A helical minibinder for a clostridial ATP synthase subunit delta

We start with a 69-residue minibinder that lays its second helix across its target, ATP synthase subunit delta from Clostridia, or possibly one domain of that protein.

The target sequence: MSEQNVARRYARALFNIAREQGTAGEFANGLEEVSRTLAENSDFRRVLYHQLIPVREKQKLIDTIFPDINPLLKNFLHLVLAKGRERALPEMAAQFRRLVDQAENILPVEVTSAITLREDILAGLKERLAGITRRNIRLSSRVNPELIGGVVIRLGDRVLDASVKKKLELLGEHLKRA

The starting design: MSEEEELRERAKEKKELIREEAKKAKAASGGSSAAIEAIAKLEALLPIYLALLARLIKVQRRRRRRRRQ

Along that helix, the binder's Leu50, Leu53, Ala54 and Ile57 cover a partly hydrophobic surface that includes the target's Val47, Phe44, Thr64 and Ile65. Farther on, the binder's Arg61 and Arg64 pair with the target's Glu33 and Glu40, while from the first helix Lys15 reaches the target's Asp43. Every structure and outcome here is computed, and no affinity has been measured. We compare each mutant with the current lead, which for now is the starting design.

Mutant 1. We begin with K15H and I57V. The binder's Lys15 forms a salt bridge with the target's Asp43, and Ile57 nestles against the target's Asn41, Phe44 and Ile65. Our model estimates that the pair greatly diminishes binding, and it finds no reliable placement for the binder. Histidine is usually uncharged and valine is a carbon shorter than isoleucine, so either could be responsible.

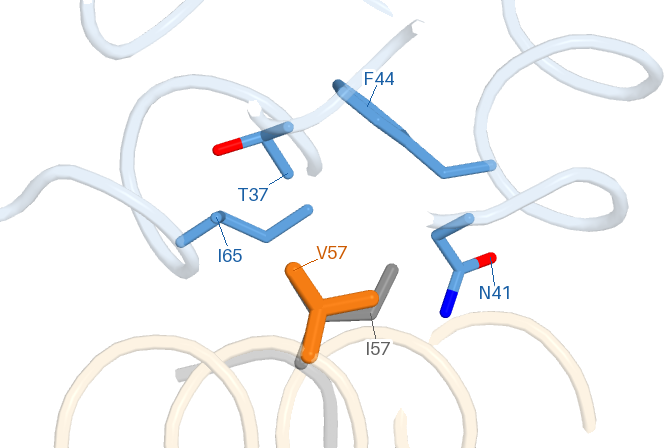
I57V beside the target's Thr37, Asn41, Phe44 and Ile65, with the old side chain gray, the new one orange and target residues blue. The close-ups each come from a single predicted structure, whose polar contacts are dashed; the description keeps to bonds found in a majority of the models.

Mutant 2. Next is A54S, at an alanine that rests on the target's Thr64. With this change, the binder is predicted to hold the target more loosely. Serine still touches Thr64, so the contacts don't explain the loss. Perhaps a hydroxyl is awkward to bury so near the target's Leu61 and Ile65.

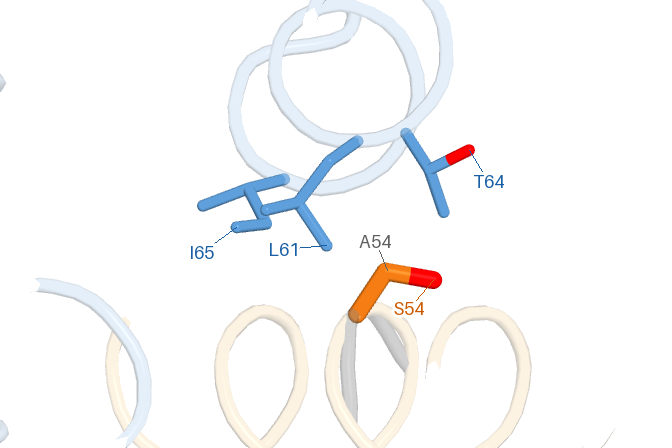
A54S with the target's Leu61, Thr64 and Ile65.

Mutant 3. L50P replaces a leucine lying against the target's Val47 and Glu57. Predicted binding after this change is weaker. Proline keeps Val47 but loses Glu57, while the binder's Tyr49, Ala54 and Lys58 pick up the target's Val47, Leu61 and Thr64, respectively. Those gains probably cannot offset a shorter side chain and a missing backbone hydrogen bond in the helix.

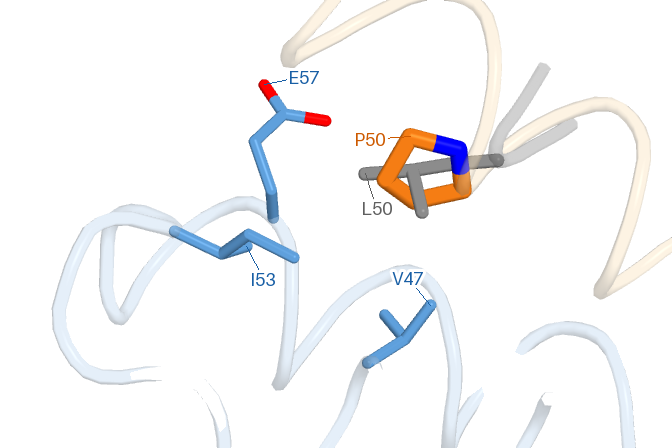
L50P with the target's Val47, Ile53 and Glu57.

Mutant 4. Now take L53I with Q60M. The binder's Leu53 leans on the target's Asp43 and Val47, while Gln60 only grazes the target's Asn41. These changes send the computed affinity sharply down, and no dependable complex emerges. Isoleucine branches closer to the backbone and may fit poorly, and methionine gives up a polar amide, but we cannot separate their effects.

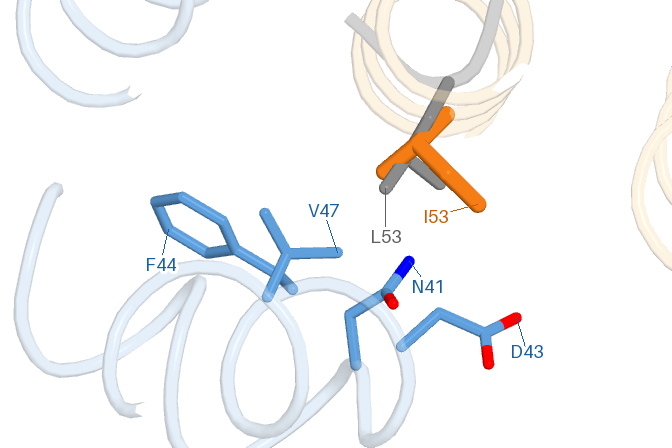
L53I with the target's Asn41, Asp43, Phe44 and Val47.

Mutant 5. R55G removes an arginine that just brushes the target's Thr64. Once glycine is in place, the binder is expected to bind about as before. The new residue has no lasting contact with the target, which suggests that this side chain contributes little. We stay with the starting design.

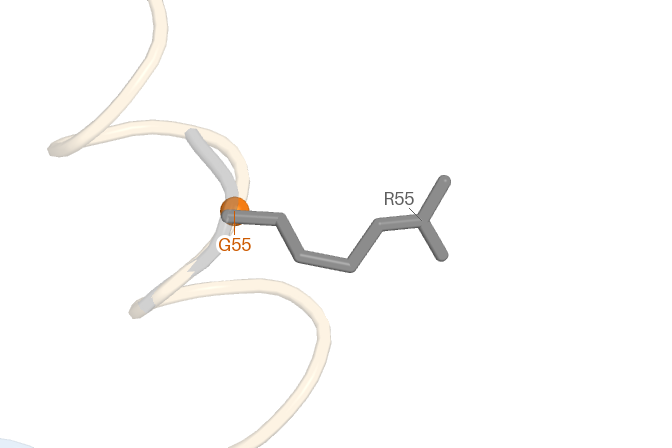
R55G, with no target residue near enough to be drawn.

Mutant 6. Here L50A comes with R61Q. Leu50 covers the target's Val47 and Glu57. Arg61 lies against the target's Glu33 and Phe66, makes a salt bridge with that glutamate, and hydrogen-bonds to the backbone of the target's Ile65. The model estimates a large loss of binding and cannot settle on an arrangement. Removing hydrophobic bulk at one end of the interface and charge at the other may be too much together.

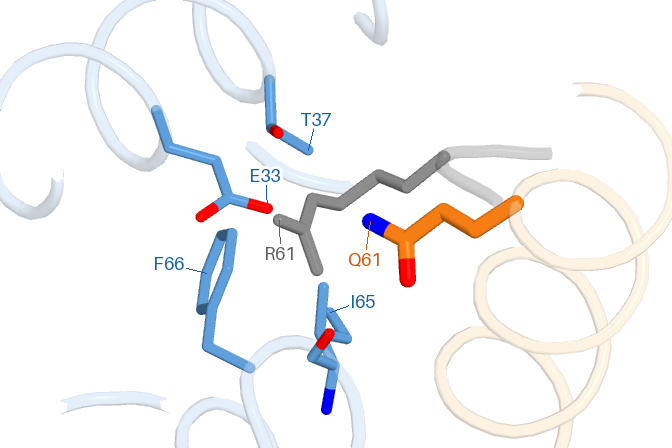
R61Q with the target's Glu33, Thr37, Ile65 and Phe66.

Mutant 7. Consider A54F with R68N. Ala54 sits on the target's Thr64, and Arg68 lies near another positive charge, the target's Arg36. This mutant is predicted to bind far more loosely, with no trustworthy position on the target. Asparagine should ease the repulsion, so we might suspect that the phenyl ring lacks room, though neither change is tested alone.

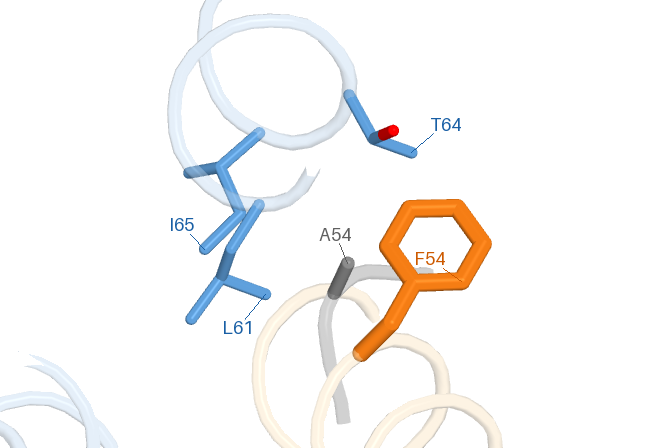
A54F with the target's Leu61, Thr64 and Ile65.

Mutant 8. K15L and A54P alter the lysine paired with the target's Asp43 and the alanine against the target's Thr64. Modelled binding after these changes is much weaker, and the binder's placement is uncertain. Leucine cannot form a salt bridge, and proline may distort the middle of the binding helix. Both could contribute.

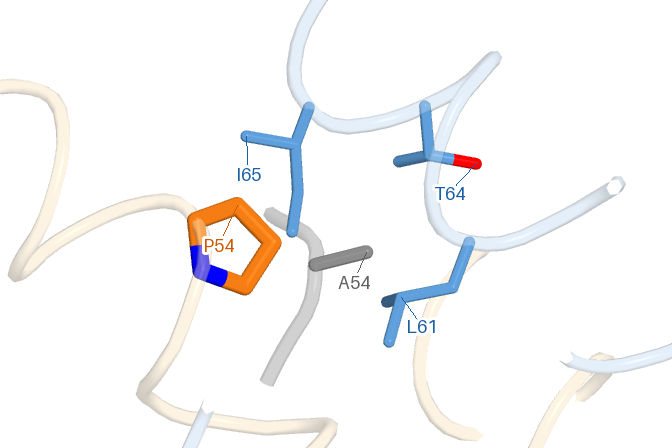
A54P with the target's Leu61, Thr64 and Ile65.

Mutant 9. We turn to R61S with R64L. Arg61 engages the target's Glu33, Phe66 and Ile65 backbone, and Arg64 lies along the target's Glu40 in a salt bridge. With both replaced, predicted affinity falls steeply, leaving no convincing complex to inspect. A plausible reason is that this acidic part of the target loses its positive partners all at once.

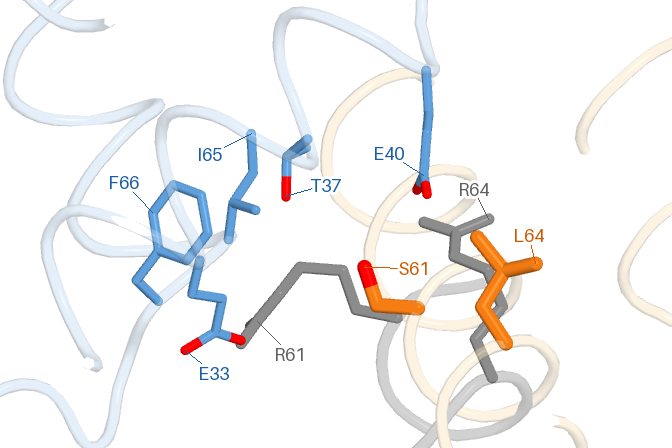
R61S and R64L with the target's Glu33, Thr37, Glu40, Ile65 and Phe66.

Mutant 10. A54M and R61N change the alanine on the target's Thr64 and the arginine spanning the target's Glu33, Ile65 and Phe66. Once they are made, the binder is expected to grip far more loosely, and the model cannot place it with confidence. Methionine may crowd the target, while asparagine lacks arginine's reach and charge. We cannot apportion the loss.

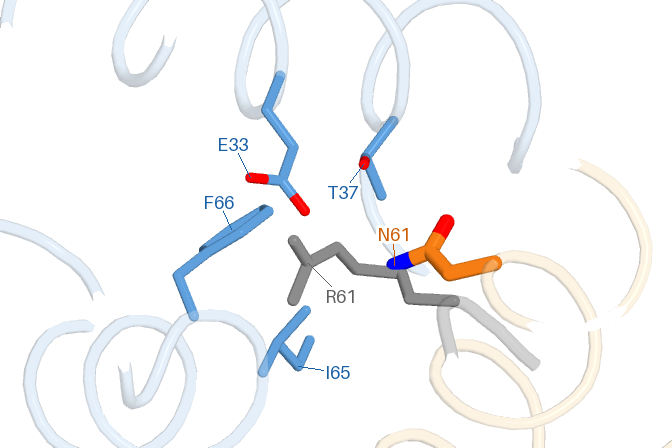
R61N with the target's Glu33, Thr37, Ile65 and Phe66.

Mutant 11. Now K15L joins R61M, at the residues that form salt bridges with the target's Asp43 and Glu33, respectively. Our model estimates that this diminishes binding. Leu15 loses steady contact, and Met61 still lies against Glu33 and Phe66 but has neither the salt bridge nor the backbone hydrogen bond. The binder's Lys58 gains the target's Ile65, and Gln60 hydrogen-bonds to the target's Asn41. A long nonpolar chain seems to preserve arginine's packing, with the lost polar interactions at one or both sites the likely cost.

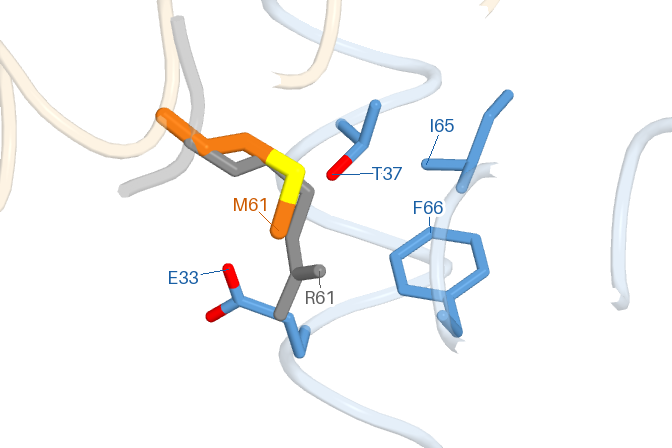
R61M with the target's Glu33, Thr37, Ile65 and Phe66.

Mutant 12. K58E reverses the charge of a lysine resting on the target's Pro67, in a loop. This version is predicted to bind much like the current lead. Glutamate touches the target's Thr64 and Ile65 as well as Pro67, and the binder's Ala54 gains the target's Leu61. The sign of the charge apparently matters little here, and the added contacts bring no clear benefit, so the lysine stays.

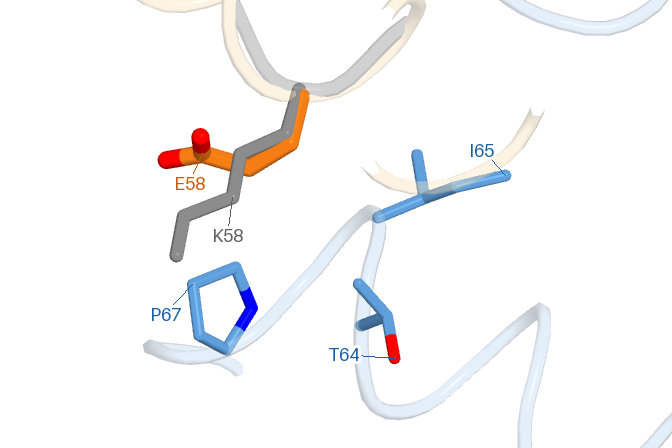
K58E with the target's Thr64, Ile65 and Pro67.

Mutant 13. K58Y changes the same lysine on the target's Pro67. Predicted binding after this change is stronger. Tyrosine lies against the target's Ile65 and Pro67, and the binder's Ala54 again reaches the target's Leu61. Glutamate made those contacts too, so the difference probably lies in their quality, since aromatic rings pack well against proline and aliphatic side chains. This mutant becomes the current lead.

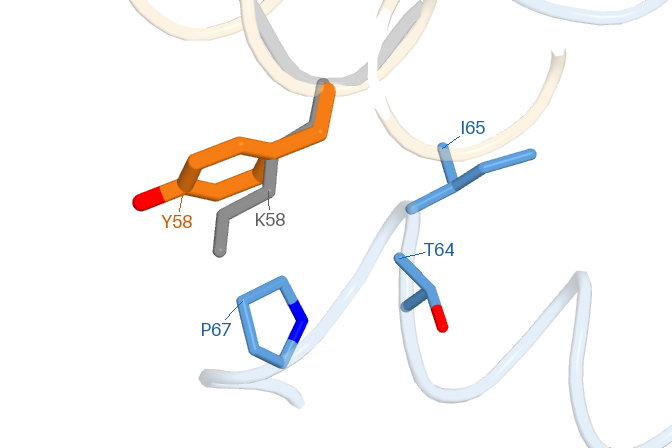
K58Y with the target's Thr64, Ile65 and Pro67.

Mutant 14. With Tyr58 in place, we try I57L, at the isoleucine among the target's Asn41, Phe44 and Ile65. The computed affinity falls. Leucine touches the same residues, so the contacts alone give no explanation. The site may prefer isoleucine's exact shape, which would also be consistent with the earlier mutant containing valine here.

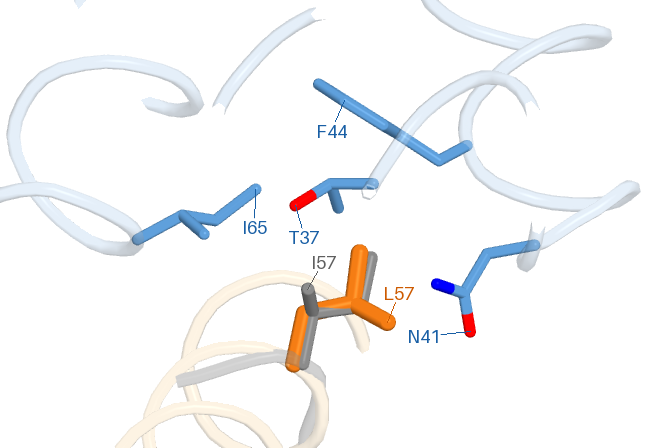
I57L with the target's Thr37, Asn41, Phe44 and Ile65.

Mutant 15. R64K replaces the arginine that, in the current lead, forms a salt bridge with the target's Glu40. With lysine there, the binder is expected to hold on about as before. The salt bridge survives, suggesting that either long, positive side chain can serve. Arginine is retained.

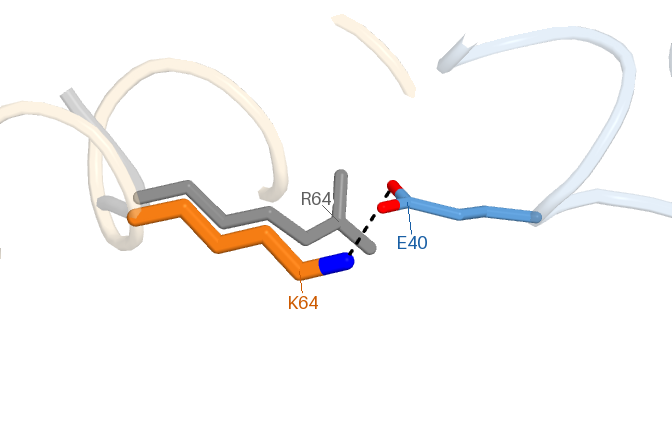
R64K with the target's Glu40.

Mutant 16. Next come A54G and R67E. Ala54 now rests on the target's Leu61 and Thr64, while Arg67 has no steady partner on the target. The model estimates that the pair boosts binding. Glycine only skims the target's Leu61, Thr64 and Ile65, Glu67 has no regular contact with the target, and the binder's Arg64 regains its packing against the target's Glu40. Losing a methyl may let the helix settle closer, or glutamate may relieve repulsion within the binder's arginine-rich end. Neither can take the credit alone, and both go forward in the current lead.

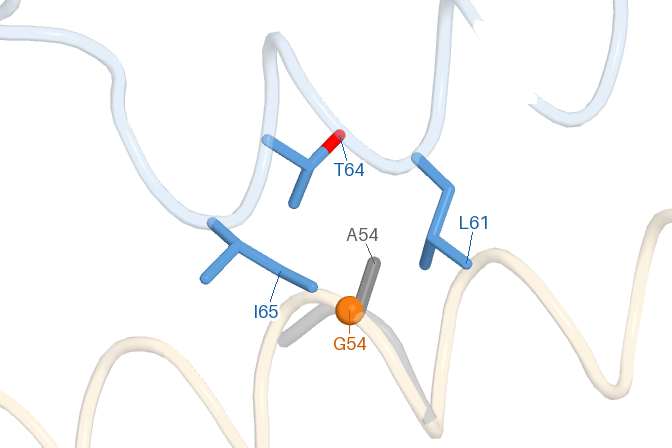
A54G with the target's Leu61, Thr64 and Ile65.

Mutant 17. We revisit R64K, now that Arg64 both lies against the target's Glu40 and forms a salt bridge with it. The mutant is predicted to bind about as tightly as the current lead. Lysine keeps the salt bridge without the packing, so charge seems to be the main contribution here. Arginine again stays.

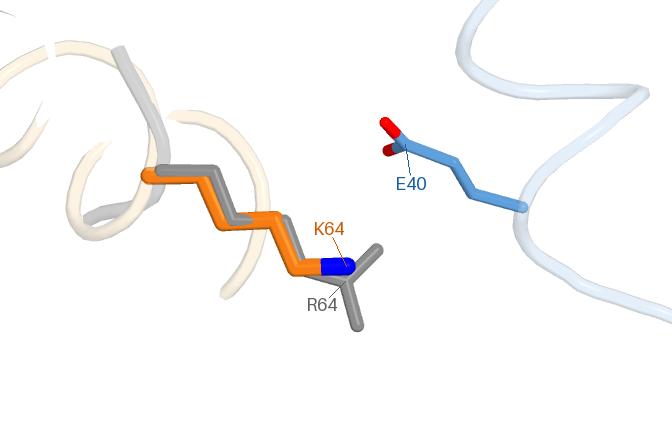
R64K in the Gly54 background, with the target's Glu40.

Mutant 18. L46W and L50H replace the binder's Leu46, which touches the target's loop residue Ile53, and Leu50, which covers the target's Val47 and Glu57. Modelled binding after these changes is much weaker. Tryptophan makes no stable contact, while histidine touches the target's Val47 and Ile53 and hydrogen-bonds to Glu57. That bond probably cannot repay the loss of leucine packing, though we cannot tell which change costs more.

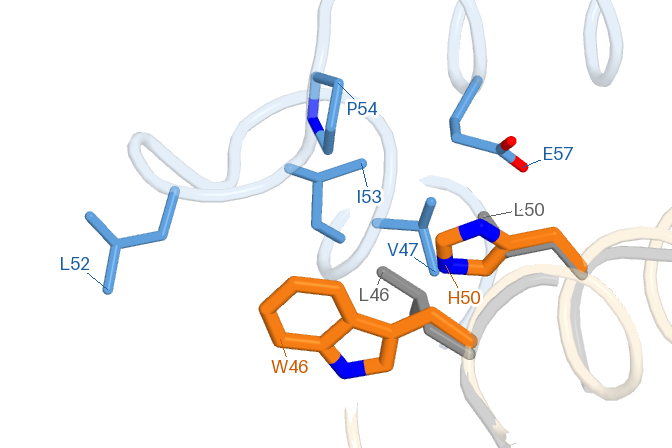
L46W and L50H with the target's Val47, Leu52, Ile53, Pro54 and Glu57.

The best design overall is therefore mutant 16, carrying K58Y, A54G and R67E. It is predicted to bind far better than the starting design, and its interface is modelled with confidence.

Its sequence: MSEEEELRERAKEKKELIREEAKKAKAASGGSSAAIEAIAKLEALLPIYLALLGRLIYVQRRRRRRERQ

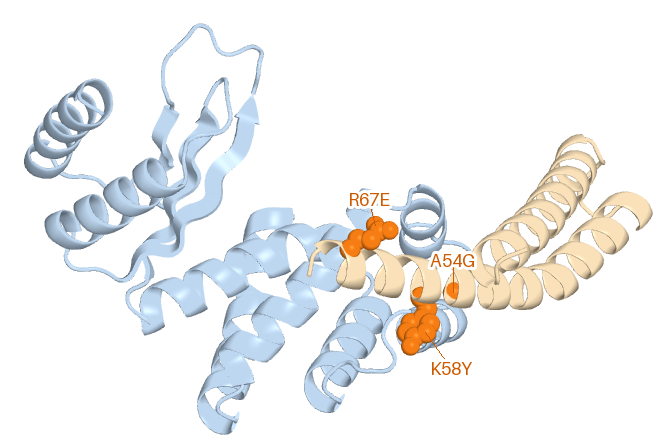
The final complex, with the target pale blue, the binder pale orange and the side chains that differ from the start as orange spheres.

So what does this target want? The predictions favor a helix with a closely fitted hydrophobic face: leucines at binder positions 46, 50 and 53, along the target's Ile53, Val47 and Asp43, and isoleucine at 57, against the target's Phe44 and Ile65. The evidence for Leu46 and Leu53 comes only from paired changes. They favor tyrosine at 58, on the target's Ile65 and Pro67, and very little side chain at 54, where alanine serves and glycine does better in the company of Glu67.

Around that face, the predictions favor positive residues opposite the target's acids. Lys15 meets Asp43, and either arginine or lysine at 64 meets Glu40. Arg61 engages the target's Glu33, Asp68 and Ile65 backbone, and every mutant replacing it fares worse, though each has a second change. In the final model, the binder's Arg65 and Arg68 also pair with the target's Asp68 and Glu33, and Gln60 hydrogen-bonds to the target's Asn41. Some like charges remain close, with the binder's Lys15 and Arg19 near the target's Arg46, and Arg68 near the target's Arg36.

The predictions argue against proline in the binding helix, serine or probably anything bulky at 54, and stripping the charges that face the acidic patch. At 57, they disfavor even so modest a change as isoleucine to leucine.